Side chain choices for a nanobody against a bacterial Se/S carrier-like domain

The target was a bacterial putative Se/S carrier protein-like domain-containing protein, or possibly one domain of it: MKEEQAASYGVVLFQSISGALRAEKLLKKQGIDHKLIPVPRHLSSDCGVCLRFLNQNESQIRKTLSGKVEIQSICPL

The starting binder was a 115-residue nanobody: QLQLVESGGGLVQAGGSMRLSCAASRNIEYIQVGWHRQAPGKQRELVAKIIVEITSYADSVKGRFTISRDNTKNTVYLQMNSLKVEDTAVYYCAAYDYEAERTYWGQGTQVTVSS

Modelled complex:
């Protein structure tokens, strides 16, 4: 099956838009698949913007952002 | 410093369309850019904003206005369709730099919608 519909996503929540933008830049530099999206309705954060990532990459996401960007939490999408 | 120059305003009949441009003096890819408007006797209000690829709109313009950005030209656009007399206002481009914690404003461009 070649459909992307089976892919599972998580989101990184941030306290500020500044943090979200810094995370976006870092992940782009590392070539990690990601996308800035509005925070989904079932979640809330202090800034209204979150970063979507493939769940298979969660440990790489945490490693890339650790110590460089403060995050609020990581949640299932 | 970040300079913003609006253009594209003018007179248009109700039901018509118009595109406003906001040219920035440097790259704005990671800067929040918004269009605000101020009608005579009213307070300035946010109409649309864009950050990276995320857009939002005031309820009064949803479905009629579209904000977009061309990073190669350092320019943000506001496409305004199905214009109404109540859209008449001076339209301002604003940029917010989260690192500097500063807002920069353009000079404004008049949009007049005649019935």
């Amino acid at each position: 099956m070649k459909e992307e519909q089976a892919a599972s996503y998580g989101v990184v929540l941030f306290q500020s838009i500044s943090g979200a933008l810094r995370a976006e830049k870092l992940l782009k530099k590392q070539g990690i698949d990601h996308k800035l999206i509005p925070v989904p309705r079932h979640l809330s954060s202090d800034c209204g913007v979150c970063l979507r990532f493939l769940n298979q990459n969660e440990s790489q996401i945490r490693k890339t952002l650790s110590g460089k960007v403060e995050i609020q939490s990581i949640c299932p999408l | 410093q970040l300079q913003l120059v609006e253009s594209g305003g003018g007179l248009v009949q109700a039901g018509g369309s118009m595109r406003l441009s906001c040219a920035a003096s440097r790259n704005i890819e990671y800067i929040q850019v918004g269009w605000h408007r101020q009608a005579p006797g009213k307070q300035r209000e946010l109409v649309a904003k864009i950050i990276v690829e995320i857009t939002s709109y005031a309820d009064s313009v949803k479905g009629r206005f579209t904000i977009s950005r061309d990073n190669t030209k350092n320019t943000v656009y506001l496409q305004m369709n199905s214009l109404k007399v109540e859209d008449t206002a001076v339209y301002y481009c604003a940029a917010y730099d989260y690192e500097a914690e500063r807002t920069y404003w353009g000079q404004g461009t008049q949009v007049t919608v005649s019935s």

The site combined a helical stretch of the target (I17, S18, L21, R22, E24, K25, K28) with a hydrophobic patch on its strands (L36, I37, P38, V49). In the binder's CDR1, E29 formed a salt bridge with target K28, and Y30 lay against target E24 and K25. In CDR2, I51 rested on target L21, V52 met target L36, and I54 covered the strand patch. Y98 in CDR3 sat on target I17 and L21.

Numbering is sequential along each chain and follows no antibody scheme. All structures and binding effects here came from a model's assessment of the interface, and none was measured. Each candidate was built on the best design so far, called the reference, and compared with it.

Honestly, the V52→T plus E101→Q mutant looked like a step backward in the prediction. Binder V52 had leaned on target L36, while E101 in CDR3 had no lasting contact. The model could not place this candidate reliably. A hydroxyl on such a short side chain may sit poorly beside leucine, but the two effects could not be separated.

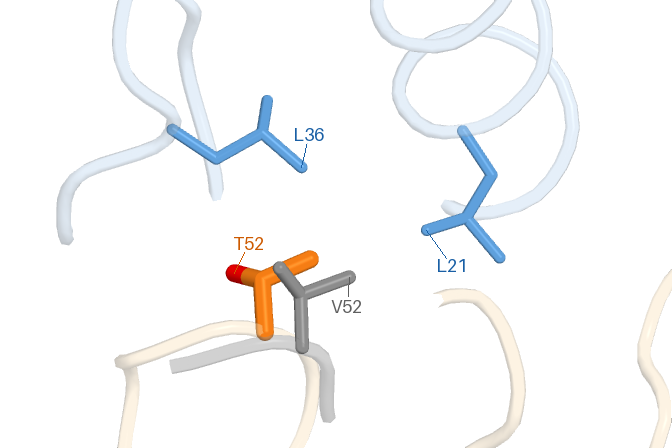
V52→T near target L21 and L36, with the old side chain gray, the new one orange and target residues blue. The close-ups each come from a single predicted structure, whose polar contacts are dashed; the text goes by what most predictions agree on, which may be fewer bonds.

The binder bearing Y30→F and I51→E was predicted to underperform the reference. Its binding mode was uncertain, so only the old contacts offered clues. Y30→F removed a hydroxyl from the ring beside target E24 and K25. I51→E put a carboxylate where isoleucine had covered target L21, and burying a charge against leucine is usually costly.

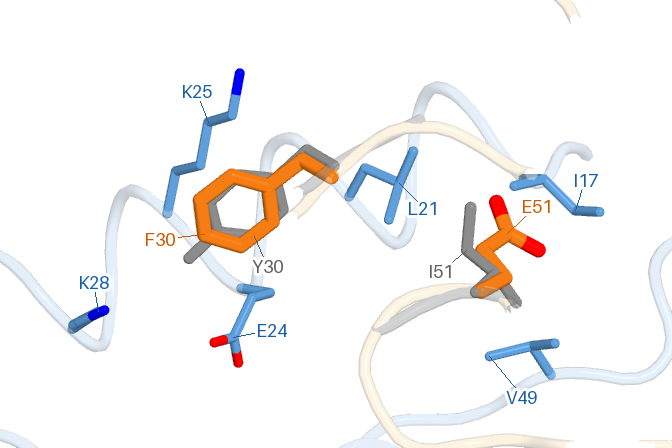
Y30→F and I51→E overlaid on the reference pose, with target I17, L21, E24, K25, K28 and V49.

With Y30→F and Y98→L, the modelled binder appeared to hold the target less tightly. No dependable pose emerged. Both binder tyrosines had lain along the helical stretch, and leucine may have been a poor substitute for the broad ring over target I17 and L21. The missing hydroxyl at position 30 could also have mattered.

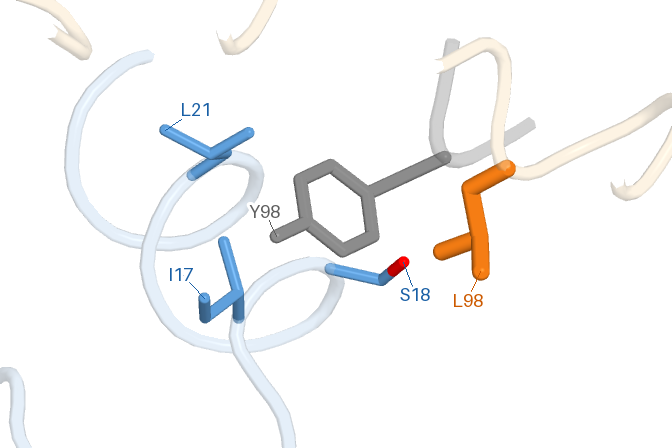
Y98→L overlaid on the reference pose, with target I17, S18 and L21.

Against the target, V52→R with Y96→I made for a better predicted binder. Binder R52 kept valine's contact with target L36 and also reached target E24 to form a salt bridge, although this brought its charge near target K28. A long aliphatic stem with a positive tip plausibly suited this border between hydrophobic and acidic surface. Position 96 in CDR3 made no stable contact before or after, but an indirect contribution remained possible. Both mutations entered the reference.

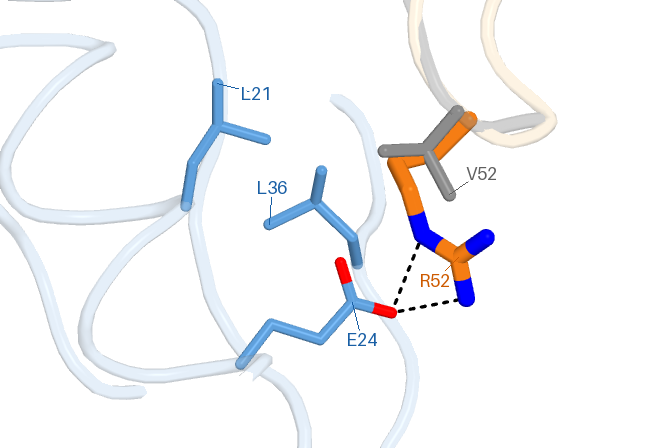
V52→R beside target L21, E24 and L36.

In silico, the affinity of the Y30→F plus E53→F candidate fell far below that of the new reference. Binder Y30 had rested on target K25, and E53 in CDR2 had only grazed target K35. The candidate could not be positioned with confidence. Trading an acid near a lysine for a bulky hydrophobe may have hurt, and Y30→F, always tested with a partner, could not be blamed alone.

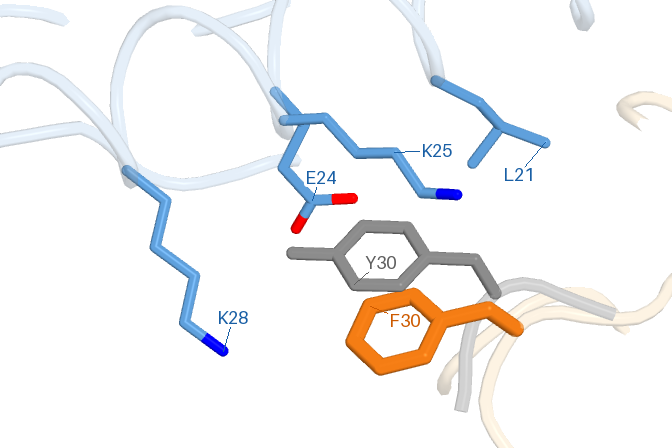
Y30→F beside target L21, E24, K25 and K28.

The Y30→D plus Y98→F mutant looked like a computed setback. Binder D30 gave up tyrosine's contact with target K25 and merely brushed L21, while F98 held target I17 and S18 but let go of L21. Elsewhere, binder I51 came off target L21, and R52 lost its packing against target E24 while moving away from K28. The interface seemed to loosen beyond the mutated positions.

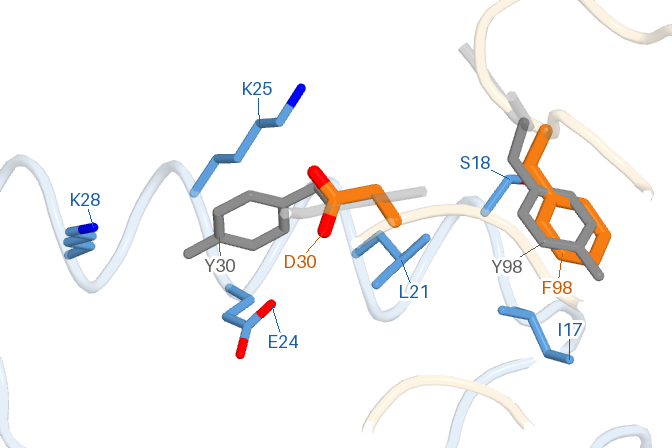
Y30→D and Y98→F with target I17, S18, L21, E24, K25 and K28.

The candidate carrying E29→D and R52→Y did far worse than the reference in the model. It had no trustworthy pose, but both original residues had formed salt bridges. Aspartate is one carbon shorter than glutamate and may have fallen short of target K28, while tyrosine had no positive charge to offer target E24.

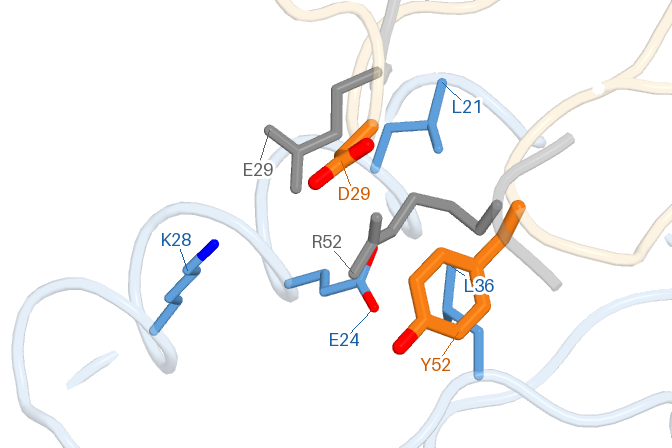
E29→D and R52→Y with target L21, E24, K28 and L36.

With Q32→E and R52→K, the binder was predicted to grip the target more tightly. Like arginine, binder K52 lay on target L36 and paired with E24, still close to K28. Position 32 in CDR1 only skimmed target I17 as either residue. The visible gain was a hydrogen bond from binder Y30 to target E24, perhaps because lysine's smaller tip left room for it. This candidate became the reference.

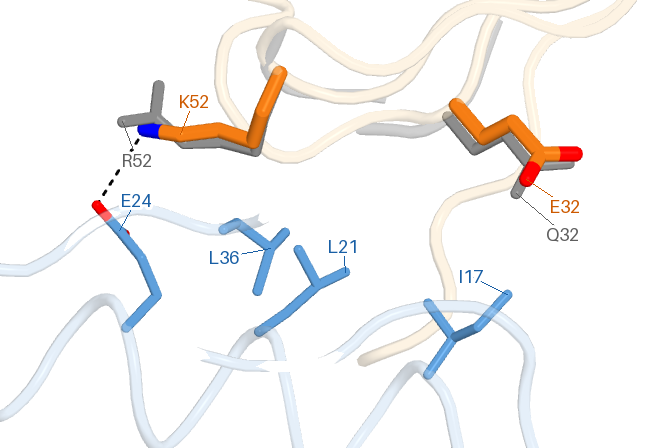
Q32→E and R52→K with target I17, L21, E24 and L36.

Against this target, E29→Y with Y98→V made for a much poorer binder in the calculation. The model found no convincing arrangement. E29→Y removed the acid that had paired with target K28. Binder Y98 had spanned target I17, S18 and L21, with a backbone hydrogen bond to S18, and a short, branched valine probably could not cover that surface.

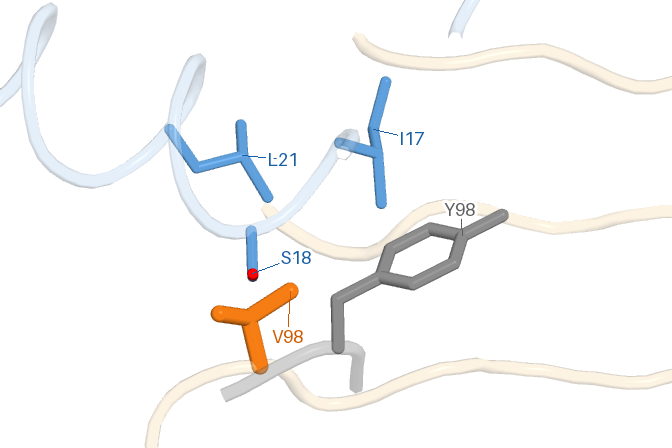
Y98→V beside target I17, S18 and L21.

The computed affinity of the I51→V plus I54→Y candidate declined sharply, and its placement was unresolved. These binder isoleucines had supplied much of the hydrophobic contact, I51 on target L21 and I54 across target L36, I37, P38 and V49. Valine may have left a gap at the first spot, or tyrosine may have crowded the second.

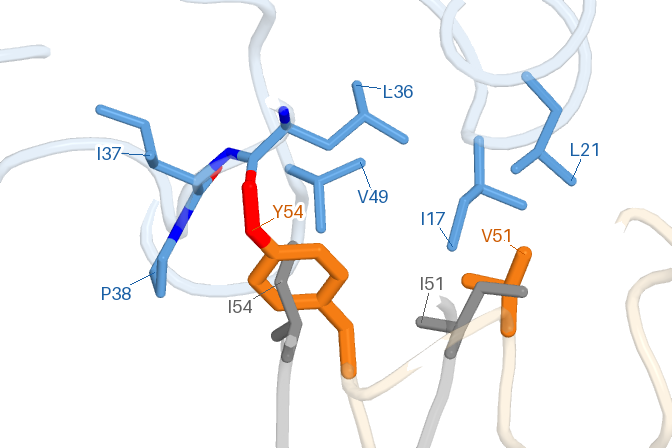
I51→V and I54→Y with target I17, L21, L36, I37, P38 and V49.

Frankly, the K52→H plus Y98→Q mutant looked like a big step backward in the model, which gave it no reliable pose. Histidine is shorter than lysine and mostly neutral, so it was unlikely to preserve the salt bridge to target E24. Glutamine put a flexible polar chain where a ring had covered target I17 and L21.

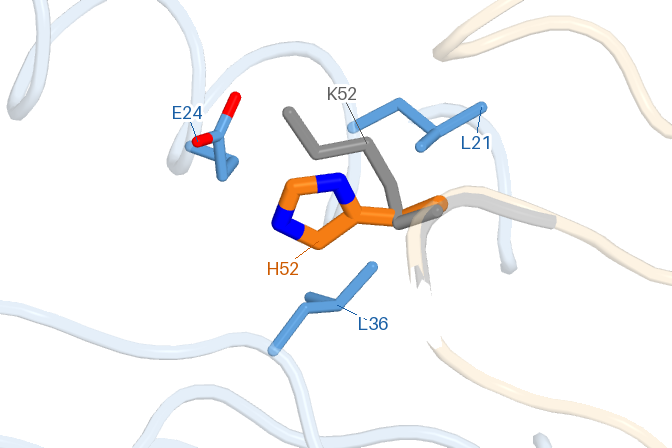
K52→H overlaid on the reference pose, with target L21, E24 and L36.

The binder with I51→W and E99→Q was predicted to trail the reference badly. Its contacts could not be read with confidence. Tryptophan may have been too large for the space over target L21. In CDR3, binder E99 had formed a salt bridge with target K25, which glutamine, similar in shape but uncharged, could not reproduce.

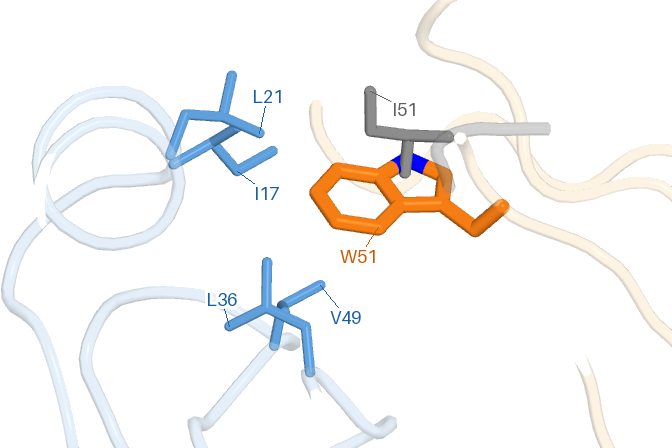
I51→W among target I17, L21, L36 and V49.

With K52→V and E99→G, modelled binding appeared much weaker, and no clear pose remained. The mutations removed the binder's salt bridge partners for target E24 and K25 together. Valine had been workable at position 52 in the starting design, though without that ionic link, and glycine may also have made CDR3 floppier.

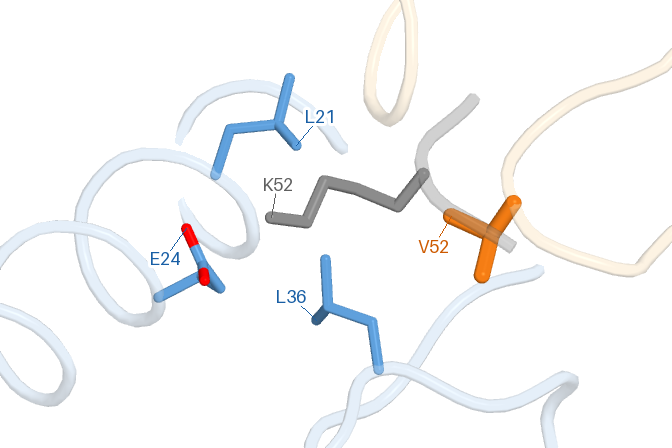
K52→V beside target L21, E24 and L36.

K52→R together with A100→T made for a worse predicted binder. Binder R52 kept the salt bridge and even added contact with target L21, but binder Y30 lost both its hydrogen bond and its packing with target E24. Position 100 in CDR3 had no persistent contact either way. This mirrored the earlier arginine-to-lysine swap and suggested that lysine shared target E24 better with the tyrosine, although both comparisons included a second mutation.

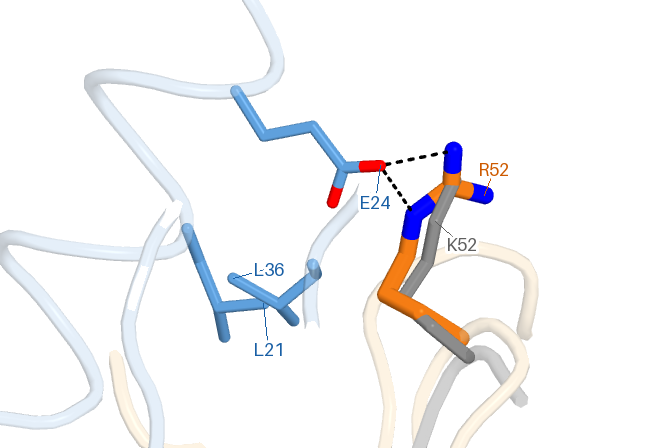
K52→R beside target L21, E24 and L36.

In silico, the E29→R plus E32→D candidate lost a great deal of affinity. The model could not settle on how it bound. Reversing the charge at binder position 29 would be expected to turn attraction to target K28 into repulsion. Binder E32 had scarcely reached target I17, so its contacts said little about the effect of shortening it.

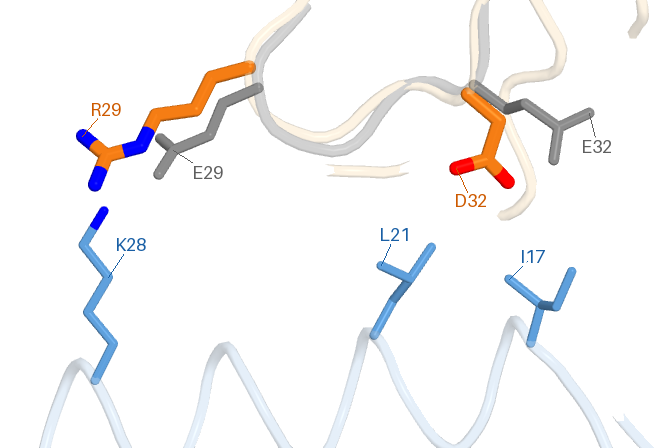
E29→R and E32→D overlaid on the reference pose, with target I17, L21 and K28.

The I51→V plus Y98→S mutant honestly looked like a major predicted loss. Both mutations shrank binder side chains that had met target L21, and serine also removed the ring over target I17 and S18. There was no credible pose to inspect, but poor coverage of this hydrophobic part of the helix was a reasonable inference.

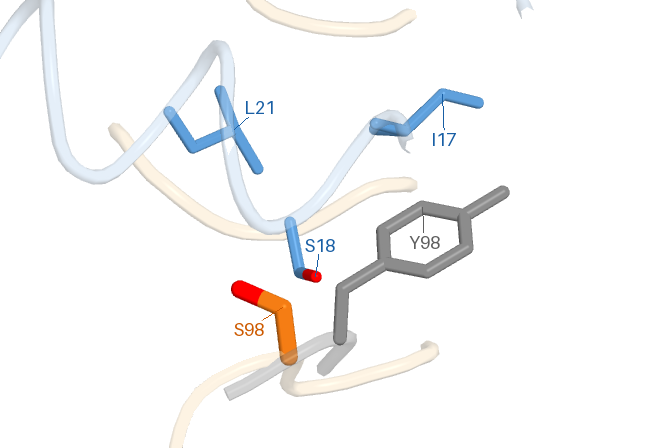
Y98→S beside target I17, S18 and L21.

The binder bearing I51→L and R102→E outperformed the reference in the prediction, and both mutations were kept. Binder L51 stayed on target L21, offering the same volume with different branching. Position 102 in CDR3 held no regular contact as either residue, while nearby E99 gained one with target S18. A better leucine fit or a shift in CDR3 could have helped, but the contacts did not say which.

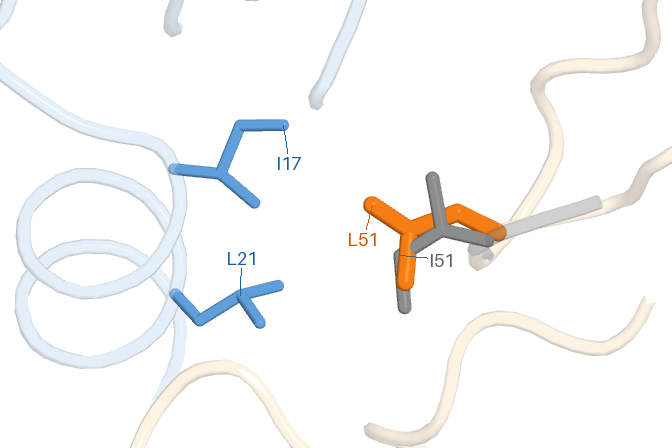
I51→L beside target I17 and L21.

That candidate was the best overall: QLQLVESGGGLVQAGGSMRLSCAASRNIEYIEVGWHRQAPGKQRELVAKILKEITSYADSVKGRFTISRDNTKNTVYLQMNSLKVEDTAVYYCAAIDYEAEETYWGQGTQVTVSS

It differed from the start by Q32→E, I51→L, V52→K, Y96→I and R102→E. It ranked far above the start in the predictions, although confidence in its modelled interface was only moderate.

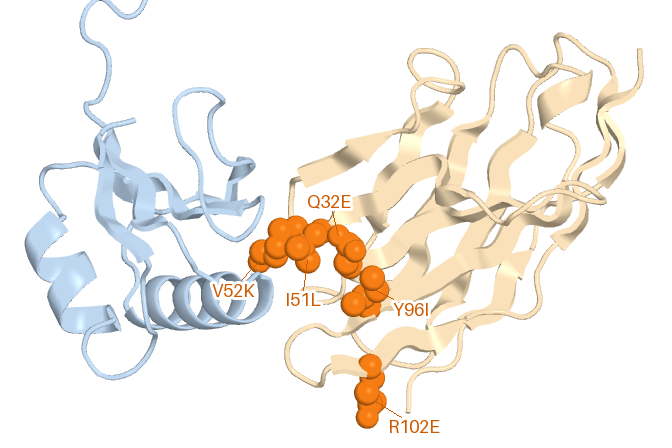
The final complex, with the target pale blue, the binder pale orange and side chains that differ from the start as orange spheres.

For this target, the predictions favored well-fitted hydrophobic side chains next to matching charges. The hydrophobic part came from binder L51 on target L21, I54 across the strand patch, and Y98 over target I17 and S18. The charged part paired binder E29 with target K28, binder E99 with target K25, and binder K52 with target E24, which also took a hydrogen bond from binder Y30. Position 52 seemed to need both length and positive charge, with lysine apparently ahead of arginine. Binder E32, I96 and E102 came along in improved candidates without a clear interface role.

Because mutations came in pairs, each of these preferences is an inference. With that caveat, the predictions favored keeping the binder's tyrosines at 30 and 98, its glutamates at 29 and 99, and leucine-sized aliphatic side chains at 51 and 54. They disfavored charged, smaller or much larger residues at 51, a bulky ring at 54, and short or neutral side chains at 52.